# Mutating a minibinder against an Elstera litoralis protein

The target is the PD-(D/E)XK endonuclease-like domain-containing protein of Elstera litoralis.

Target sequence: MALWREAETVLTHPDLAPLFGADARAEVPLVGRVGDVIVSGQVDRLWVGPNEVLLADFKTNRPPPLREGGVSRAYRQQMALYRAVLSQLYLDKPVRCWLIWTDGARIMPLSEALLDDPGLLSLTLSAQTAEQR

Starting binder sequence: MRVRVLRREENKVFLEYRREDGRLGLVLYQLPPGRKATVEEAVEFLREVMGLDPDEVEVVEEEQ

The two are predicted to dock like this:
């Protein structure tokens, strides 16, 4: 299986070094209740730096999408949820979200515009309040 | 499992939990604005989600 070669490429990628250092946490469970909705996930890598929080998830899709607009709704919802929760914890610094596609070790930062789209969290908002009033 | 309160606001409680295997996790317990969220409620939410008995969770309130 070629996945081990891809993992090695990712682990040695110079732009990813902070995510694999001693100050980063791996496989961080994130559990939340937002109103009546229970959310659950696991952040693959979480690094809380002095000026930013970086969260990253690794995906094995082949081929990976070319740009953030091609990222599946499920992945976008997952990352938007993680960002929304962590931004409420870390008020002093931006929370940045990366998808890392193991096919080619491709780093895809996700824009705030993509992740702040209220449609991505609409299921959660619908369960708590009348949506779109 | 040890639980530490990271942050609280009127309607929100953030917890950090550490299992005996050293794994850390994060919890957000959030009620609608105007509703008061308590640490006890947030801890009970975590316990229920994790399937833990009350004696398996210890709350540590003070940071060093």
């Amino acid at each position: 299986m070629a996945l081990w070669r891809e993992a090695e490429t990712v682990l040695t990628h110079p732009d990813l070094a902070p995510l694999f250092g001693a100050d980063a946490r791996a496989e961080v469970p994130l559990v939340g209740r937002v109103g009546d909705v229970i959310v659950s996930g696991q952040v693959d890598r979480l690094w809380v730096g002095p000026n930013e929080v970086l969260l990253a998830d690794f995906k094995t899709n082949r081929p990976p999408p070319l740009r953030e607009g091609g990222v599946s709704r499920a992945y976008r919802q997952q990352m938007a949820l993680y960002r929304a929760v962590l931004s409420q914890l870390y008020l002093d610094k931006p929370v940045r979200c990366w998808l890392i596609w193991t096919d080619g070790a491709r780093i895809m930062p996700l824009s705030e515009a993509l992740l702040d789209d209220p449609g991505l969290l609409s299921l959660t908002l619908s369960a708590q309040t009348a949506e779109q009033r | 499992m040890r639980v530490r309160v990271l942050r609280r606001e009127e309607n929100k409680v953030f917890l950090e939990y550490r299992r005996e295997d050293g794994r850390l996790g994060l919890v957000l317990y959030q009620l609608p604005p105007g509703r008061k969220a308590t640490v006890e409620e947030a801890v009970e939410f975590l316990r229920e989600v994790m399937g833990l008995d009350p004696d398996e969770v210890e709350v540590v309130e003070e940071e060093q």

All structures and binding effects here are computational predictions, not experimental measurements.

## 1. Leu24Phe

Relative to the starting binder, our first parent sequence, Leu24Phe seems to leave predicted complex formation unaffected. On the binder's third strand, Leu24 rests against target Arg25. Phenylalanine also reaches target Val28, but binder Arg18 now lies near Arg25, and repulsion between these positive charges may offset the gain. Leucine stays.

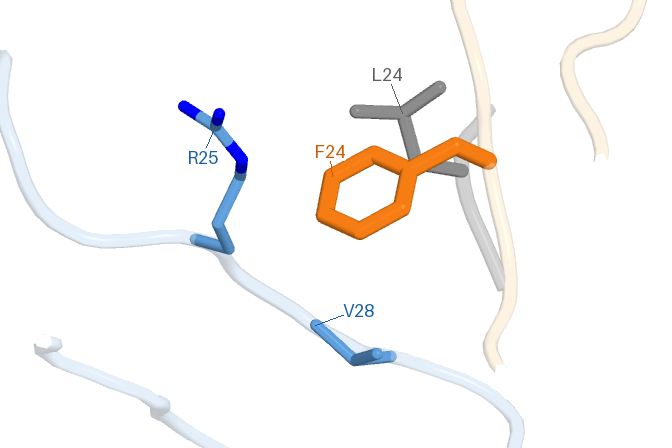
Leu24Phe, with the old side chain gray, the new one orange, and target Arg25 and Val28 blue. Only one of the repeated predictions is pictured each time, with dashes for its possible hydrogen bonds; only those that persist from model to model count as bonds in the text.

## 2. Phe14Leu + Leu26His + Val49Ala

It would seem that Phe14Leu + Leu26His + Val49Ala leaves predicted affinity far lower. In the parent sequence, Phe14 meets target Gln88 and Leu89, Leu26 meets target Val28, and Val49 meets target Val31. The candidate cannot be placed reliably and is dropped. Smaller or more polar side chains probably weaken hydrophobic packing, though no single mutation can be blamed.

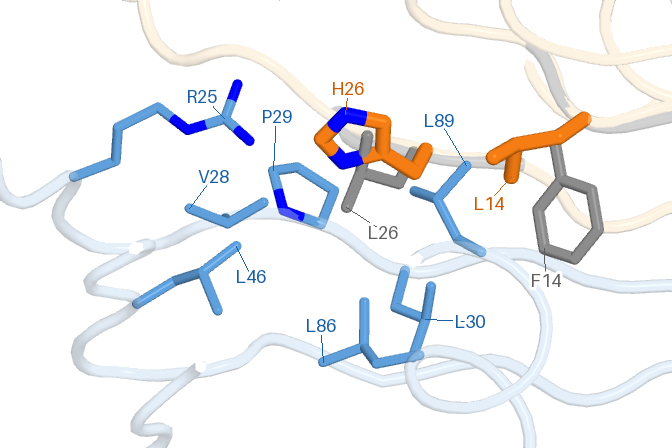
Leu26His and Phe14Leu laid onto the parent's pose, near target Val28, Leu30 and Leu89.

## 3. Glu9Gln

Once Glu9Gln is in the sequence, affinity is expected to be about the same. Either side chain on this first-strand position only grazes target Leu91, so the charge appears to matter little. The parent sequence stands.

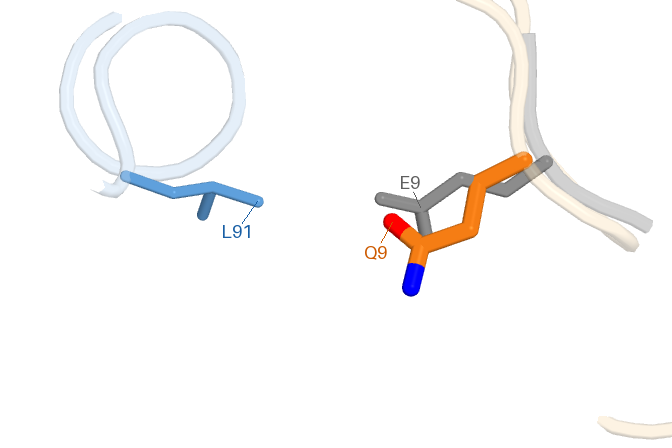
Glu9Gln beside target Leu91.

## 4. Arg7Trp

The binder receives Arg7Trp, and the predicted outcome is a steep decline in binding. Arg7, on the first strand, lies against target Leu89 and Leu91. With tryptophan, no dependable binding arrangement emerges; perhaps a rigid ring cannot fit where a flexible chain does. Arginine stays.

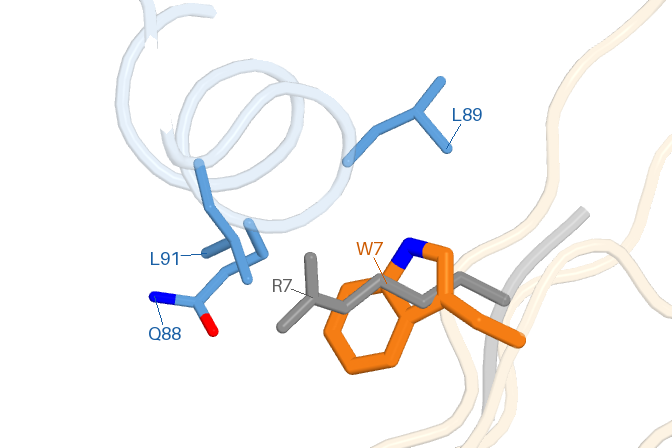
Arg7Trp with target Gln88, Leu89 and Leu91.

## 5. Leu28Phe

Leu28Phe is evaluated for its effect on binding, and the prediction is strongly favorable. This third-strand position forms backbone hydrogen bonds with target Val31 and Arg33, pairing strand with strand, while its side chain touches target Val85. Phenylalanine keeps all this and adds target Gly32 and Val34, although binder Gln30 loses its Val34 contact. The larger ring probably fills the nonpolar space between the target's strand and helix more fully. This candidate becomes the parent sequence.

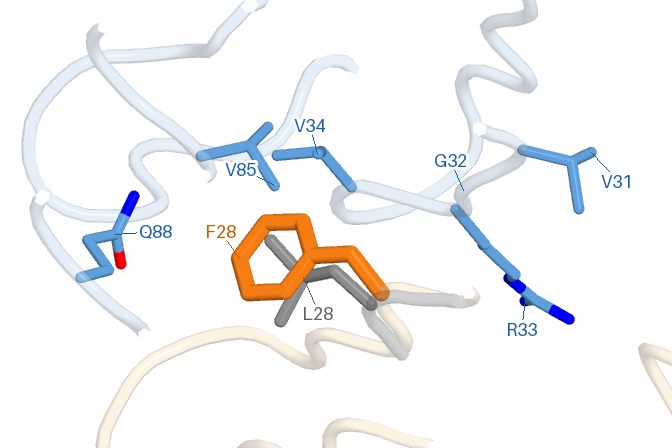
Leu28Phe among target Val31, Gly32, Arg33, Val34 and Val85.

## 6. Glu61Gly

Relative to the parent sequence, Glu61Gly seems to leave modelled complex formation unaffected. This fifth-strand position has no lasting target contact in either form. Binder Gln30 regains target Val34 without evident benefit, and the mutation is not kept.

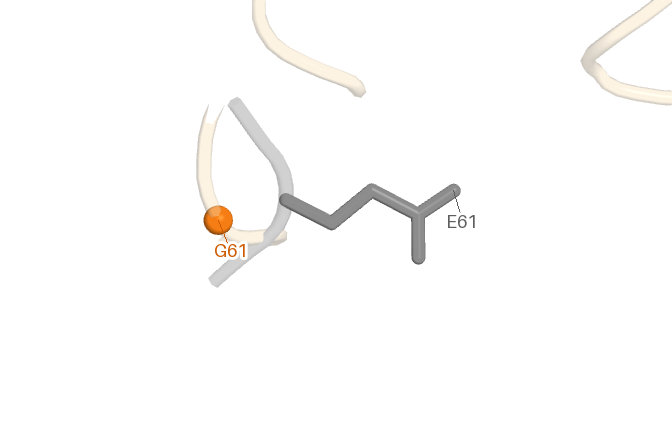
Glu61Gly, with no target residue near enough to draw.

## 7. Arg23Leu

It would seem that Arg23Leu leaves computed affinity where it was. Third-strand Arg23 forms a salt bridge with target Glu27 in the starting design, but in the current parent it only brushes target Glu27 and Gln42. Leucine barely reaches target Ala26, so little appears to be lost or gained. Arginine remains.

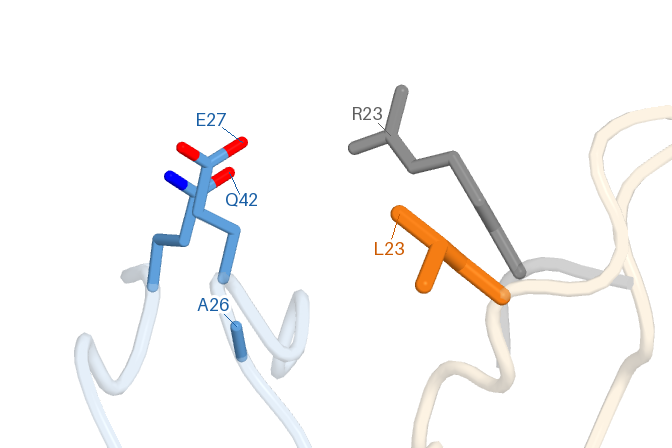
Arg23Leu near target Ala26, Glu27 and Gln42.

## 8. Phe45Leu

With Phe45Leu in the sequence, affinity is predicted to be lower. From the binder's helix, Phe45 covers target Val31, Gly32, Arg33 and Ile38. Leucine loses Val31, suggesting that this face of the target's strands suits a broad ring. Elsewhere, binder Leu26 gains target Leu30 and binder Leu24 loses target Arg25. Phenylalanine stays.

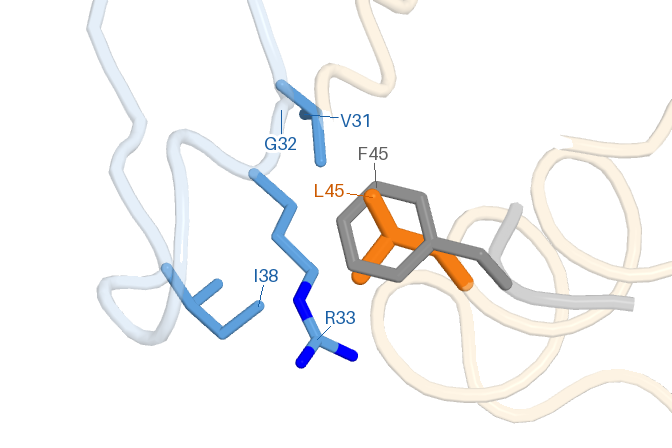
Phe45Leu against target Val31, Gly32, Arg33 and Ile38.

## 9. Leu6Pro + Leu26Trp + Val27Ile

The binder receives Leu6Pro + Leu26Trp + Val27Ile, and predicted binding declines sharply. Pro6 and Ile27 retain contact with target Leu89 and Val31, respectively. Trp26 adds target Leu46 and Leu89, but binder Leu24 loses target Arg25 and binder Phe45 loses target Val31. Tryptophan may crowd the interface, or proline may distort the first strand; the effects cannot be separated. The candidate is dropped.

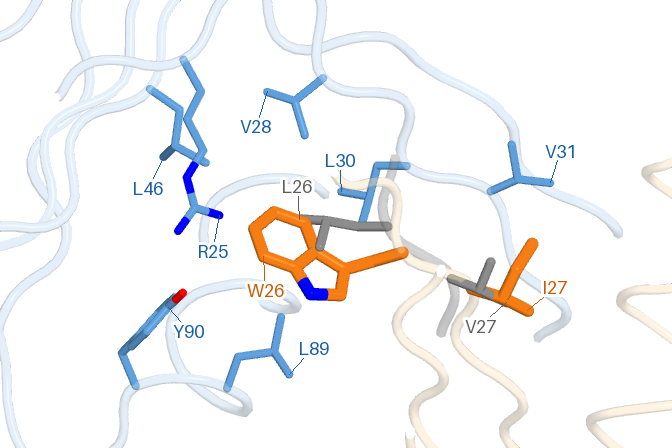
Leu26Trp and Val27Ile near target Val28, Val31, Leu46 and Leu89.

## 10. Phe14Leu + Leu24Ser + Phe28Leu

For Phe14Leu + Leu24Ser + Phe28Leu, the computed verdict on binding is unfavorable. Leu14 still meets target Gln88 and Leu89, Ser24 hydrogen-bonds to target Arg25, and binder Arg7 shifts from Leu89 toward Gln88. Leu28 gains Gln88 but gives up target Gly32 and Val34. Candidate 5 makes this reversal a likely contributor, although the other mutations may matter too. None is kept.

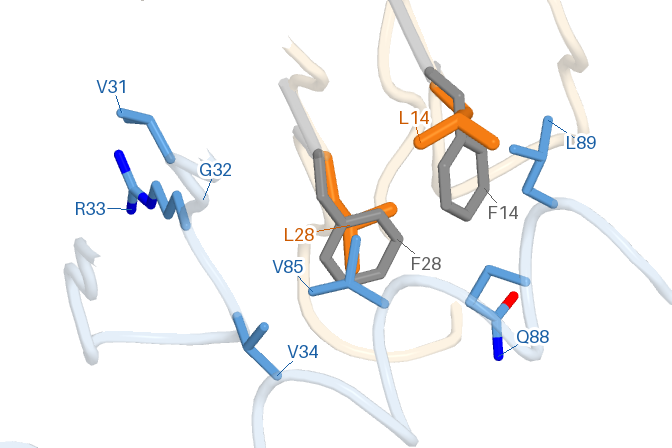
Phe28Leu and Phe14Leu with target Gly32, Val34, Val85, Gln88 and Leu89.

## 11. Leu26Glu

Relative to the parent sequence, Leu26Glu is predicted to strongly disfavor complex formation. Third-strand Leu26 sits against target Val28 while its backbone hydrogen-bonds to target Pro29 and Val31. Glutamate yields no trustworthy placement, plausibly because burying a charge among nonpolar residues is costly. Leucine stays.

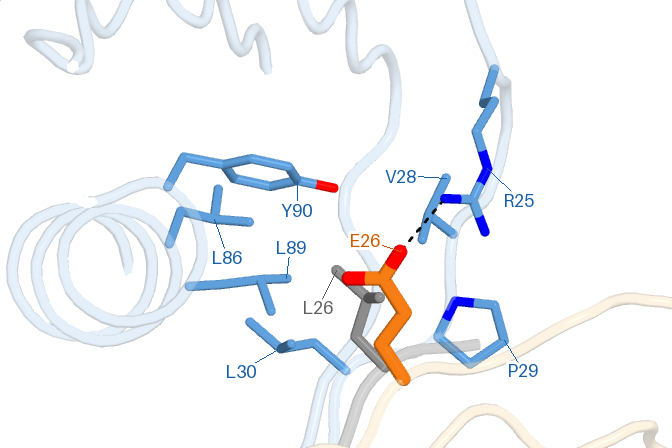
Leu26Glu near target Val28, Pro29, Leu30 and Leu89.

## 12. Leu24Thr

It would seem that Leu24Thr leaves predicted affinity higher. Leucine's packing against target Arg25 gives way to glancing contact with target Arg25, Val28 and Pro29, and binder Gln30 regains target Val34. These contacts do not readily explain the gain; threonine's preference for strands may help. This candidate becomes the parent sequence.

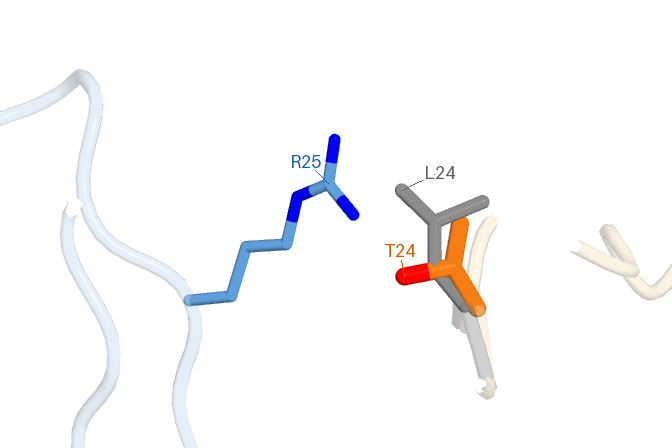
Leu24Thr beside target Arg25.

## 13. Glu16Gln + Leu26Ile + Phe45Leu

Once Glu16Gln + Leu26Ile + Phe45Leu is in place, affinity is expected to be far lower. Second-strand position 16 loses its salt bridge to target Arg25. Ile26 adds target Leu30 and Leu89, but Leu45 loses target Val31 and Ile38. Phe45Leu is unfavorable alone and probably accounts for part of the decline. The parent sequence stands.

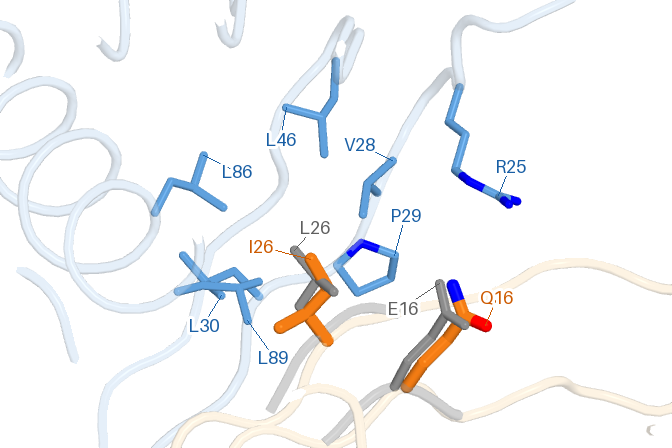
Leu26Ile and Glu16Gln near target Arg25, Val28, Leu30 and Leu89.

## 14. Tyr17Trp

The binder receives Tyr17Trp, and the modelled outcome is essentially no change in binding. On the second strand, tyrosine skims target Pro29, whereas tryptophan settles against it. Binder Val27 loses target Val31, possibly cancelling any benefit. Tyrosine stays.

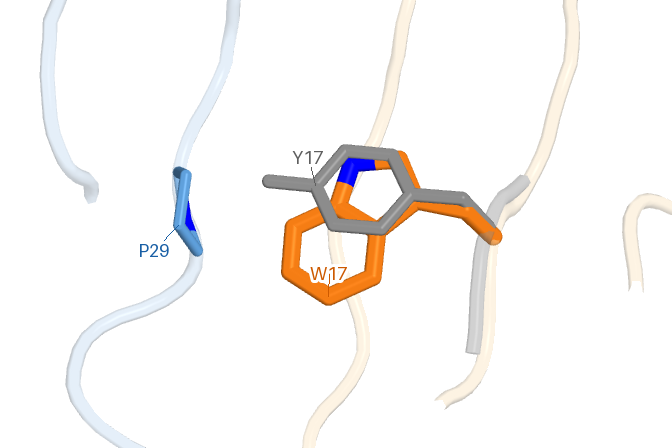
Tyr17Trp beside target Pro29.

## 15. Arg7Tyr + Val27Met + Phe28Leu

Arg7Tyr + Val27Met + Phe28Leu is evaluated for binding, and the prediction is strongly unfavorable. In the parent, Arg7 meets target Leu89 and Leu91, Val27 meets target Val31, and Phe28 nestles between the target's strands and its Val85. The candidate has no reliable bound structure and is dropped. Earlier results cast suspicion on both an aromatic residue at position 7 and the loss of Phe28; methionine's effect is unknown.

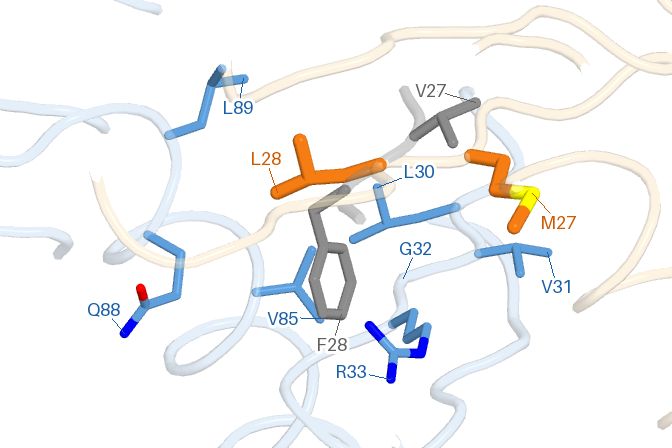
Phe28Leu and Val27Met near target Leu30, Val31, Gly32 and Val85.

## 16. Glu16Pro + Lys36Arg + Val49Gln

Relative to the parent sequence, Glu16Pro + Lys36Arg + Val49Gln seems to favor predicted complex formation. Pro16 gives up the salt bridge to target Arg25, and loop position 36 still makes no lasting contact. On the helix, Gln49 keeps target Val31 and, being longer, also reaches target Ile38.

The first strand's contacts shift too. Binder Leu6 and Arg7 lose their packing around target Leu89, while binder Arg8 gains hydrogen bonds to the backbone of target Gln88 and Leu89. Either development could help, and no mutation can be credited alone. All are carried into the parent sequence.

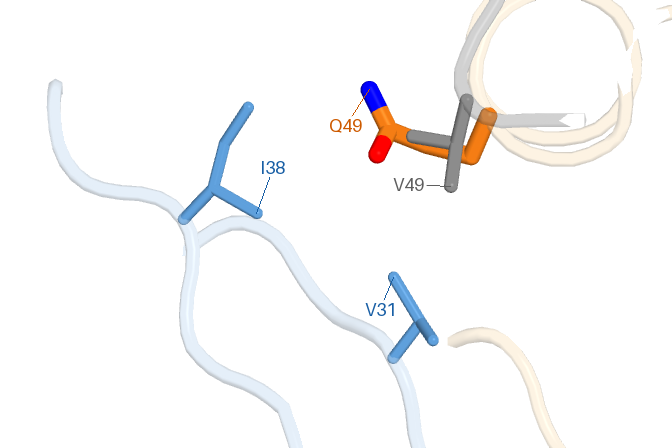
Val49Gln with target Val31 and Ile38.

## 17. Lys12Leu + Phe14Trp + Phe45Tyr

It would seem that Lys12Leu + Phe14Trp + Phe45Tyr leaves computed affinity far lower. In the parent, Lys12 hydrogen-bonds to target Gln88, Phe14 meets target Val85, Gln88 and Leu89, and Phe45 covers target Gly32, Arg33 and Ile38. Leucine's side chain cannot form that bond, and the larger aromatics may not fit, but without a credible bound structure the cause remains uncertain. The candidate is dropped.

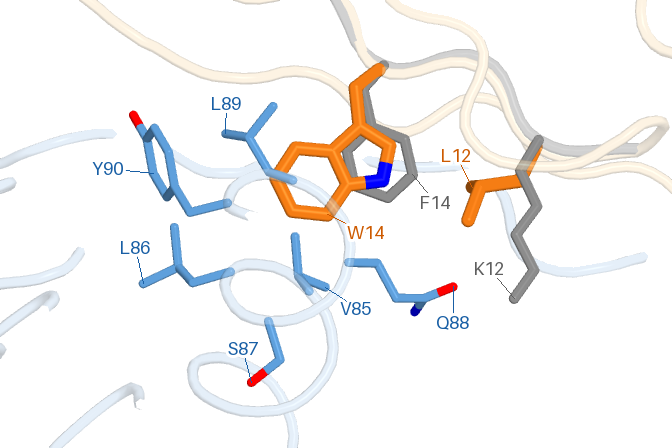
Phe14Trp and Lys12Leu laid onto the parent's pose, near target Val85, Gln88 and Leu89.

## The resulting design and what the target wants

The best design is candidate 16, carrying Glu16Pro + Leu24Thr + Leu28Phe + Lys36Arg + Val49Gln. It is predicted to bind far better than the starting design, with a confidently modelled interface.

Final sequence: MRVRVLRREENKVFLPYRREDGRTGLVFYQLPPGRRATVEEAVEFLREQMGLDPDEVEVVEEEQ

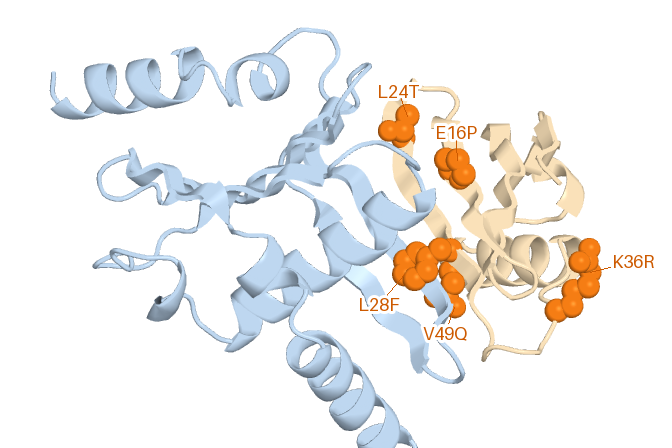
The final complex, with the target pale blue, the binder pale orange and the mutated side chains as orange spheres.

The predictions favor a binder whose third strand pairs with the target's Pro29 to Gly35 stretch through the backbone of binder positions 26, 28 and 30. On that strand they favor leucine at 26, threonine at 24 and, most clearly, phenylalanine at 28, reaching toward target Val85.

Around this core, the favored design places aromatic Phe14 against the target's Val85 to Leu89 helical patch, with long, basic Lys12 and Arg8 donating hydrogen bonds there. From the binder's helix, phenylalanine is preferred to leucine at 45, and the long Gln49 spans target Val31 and Ile38, though its support comes only from a combined change.

The predictions argue against a negative charge at binder position 26, tryptophan at 7, and shrinking Phe28 or Phe45 to leucine. Replacing Phe14 also looks risky, although it is only tested in combinations. The starting salt bridges appear dispensable, and extra aromatic contact at 17 or 24 brings no predicted gain.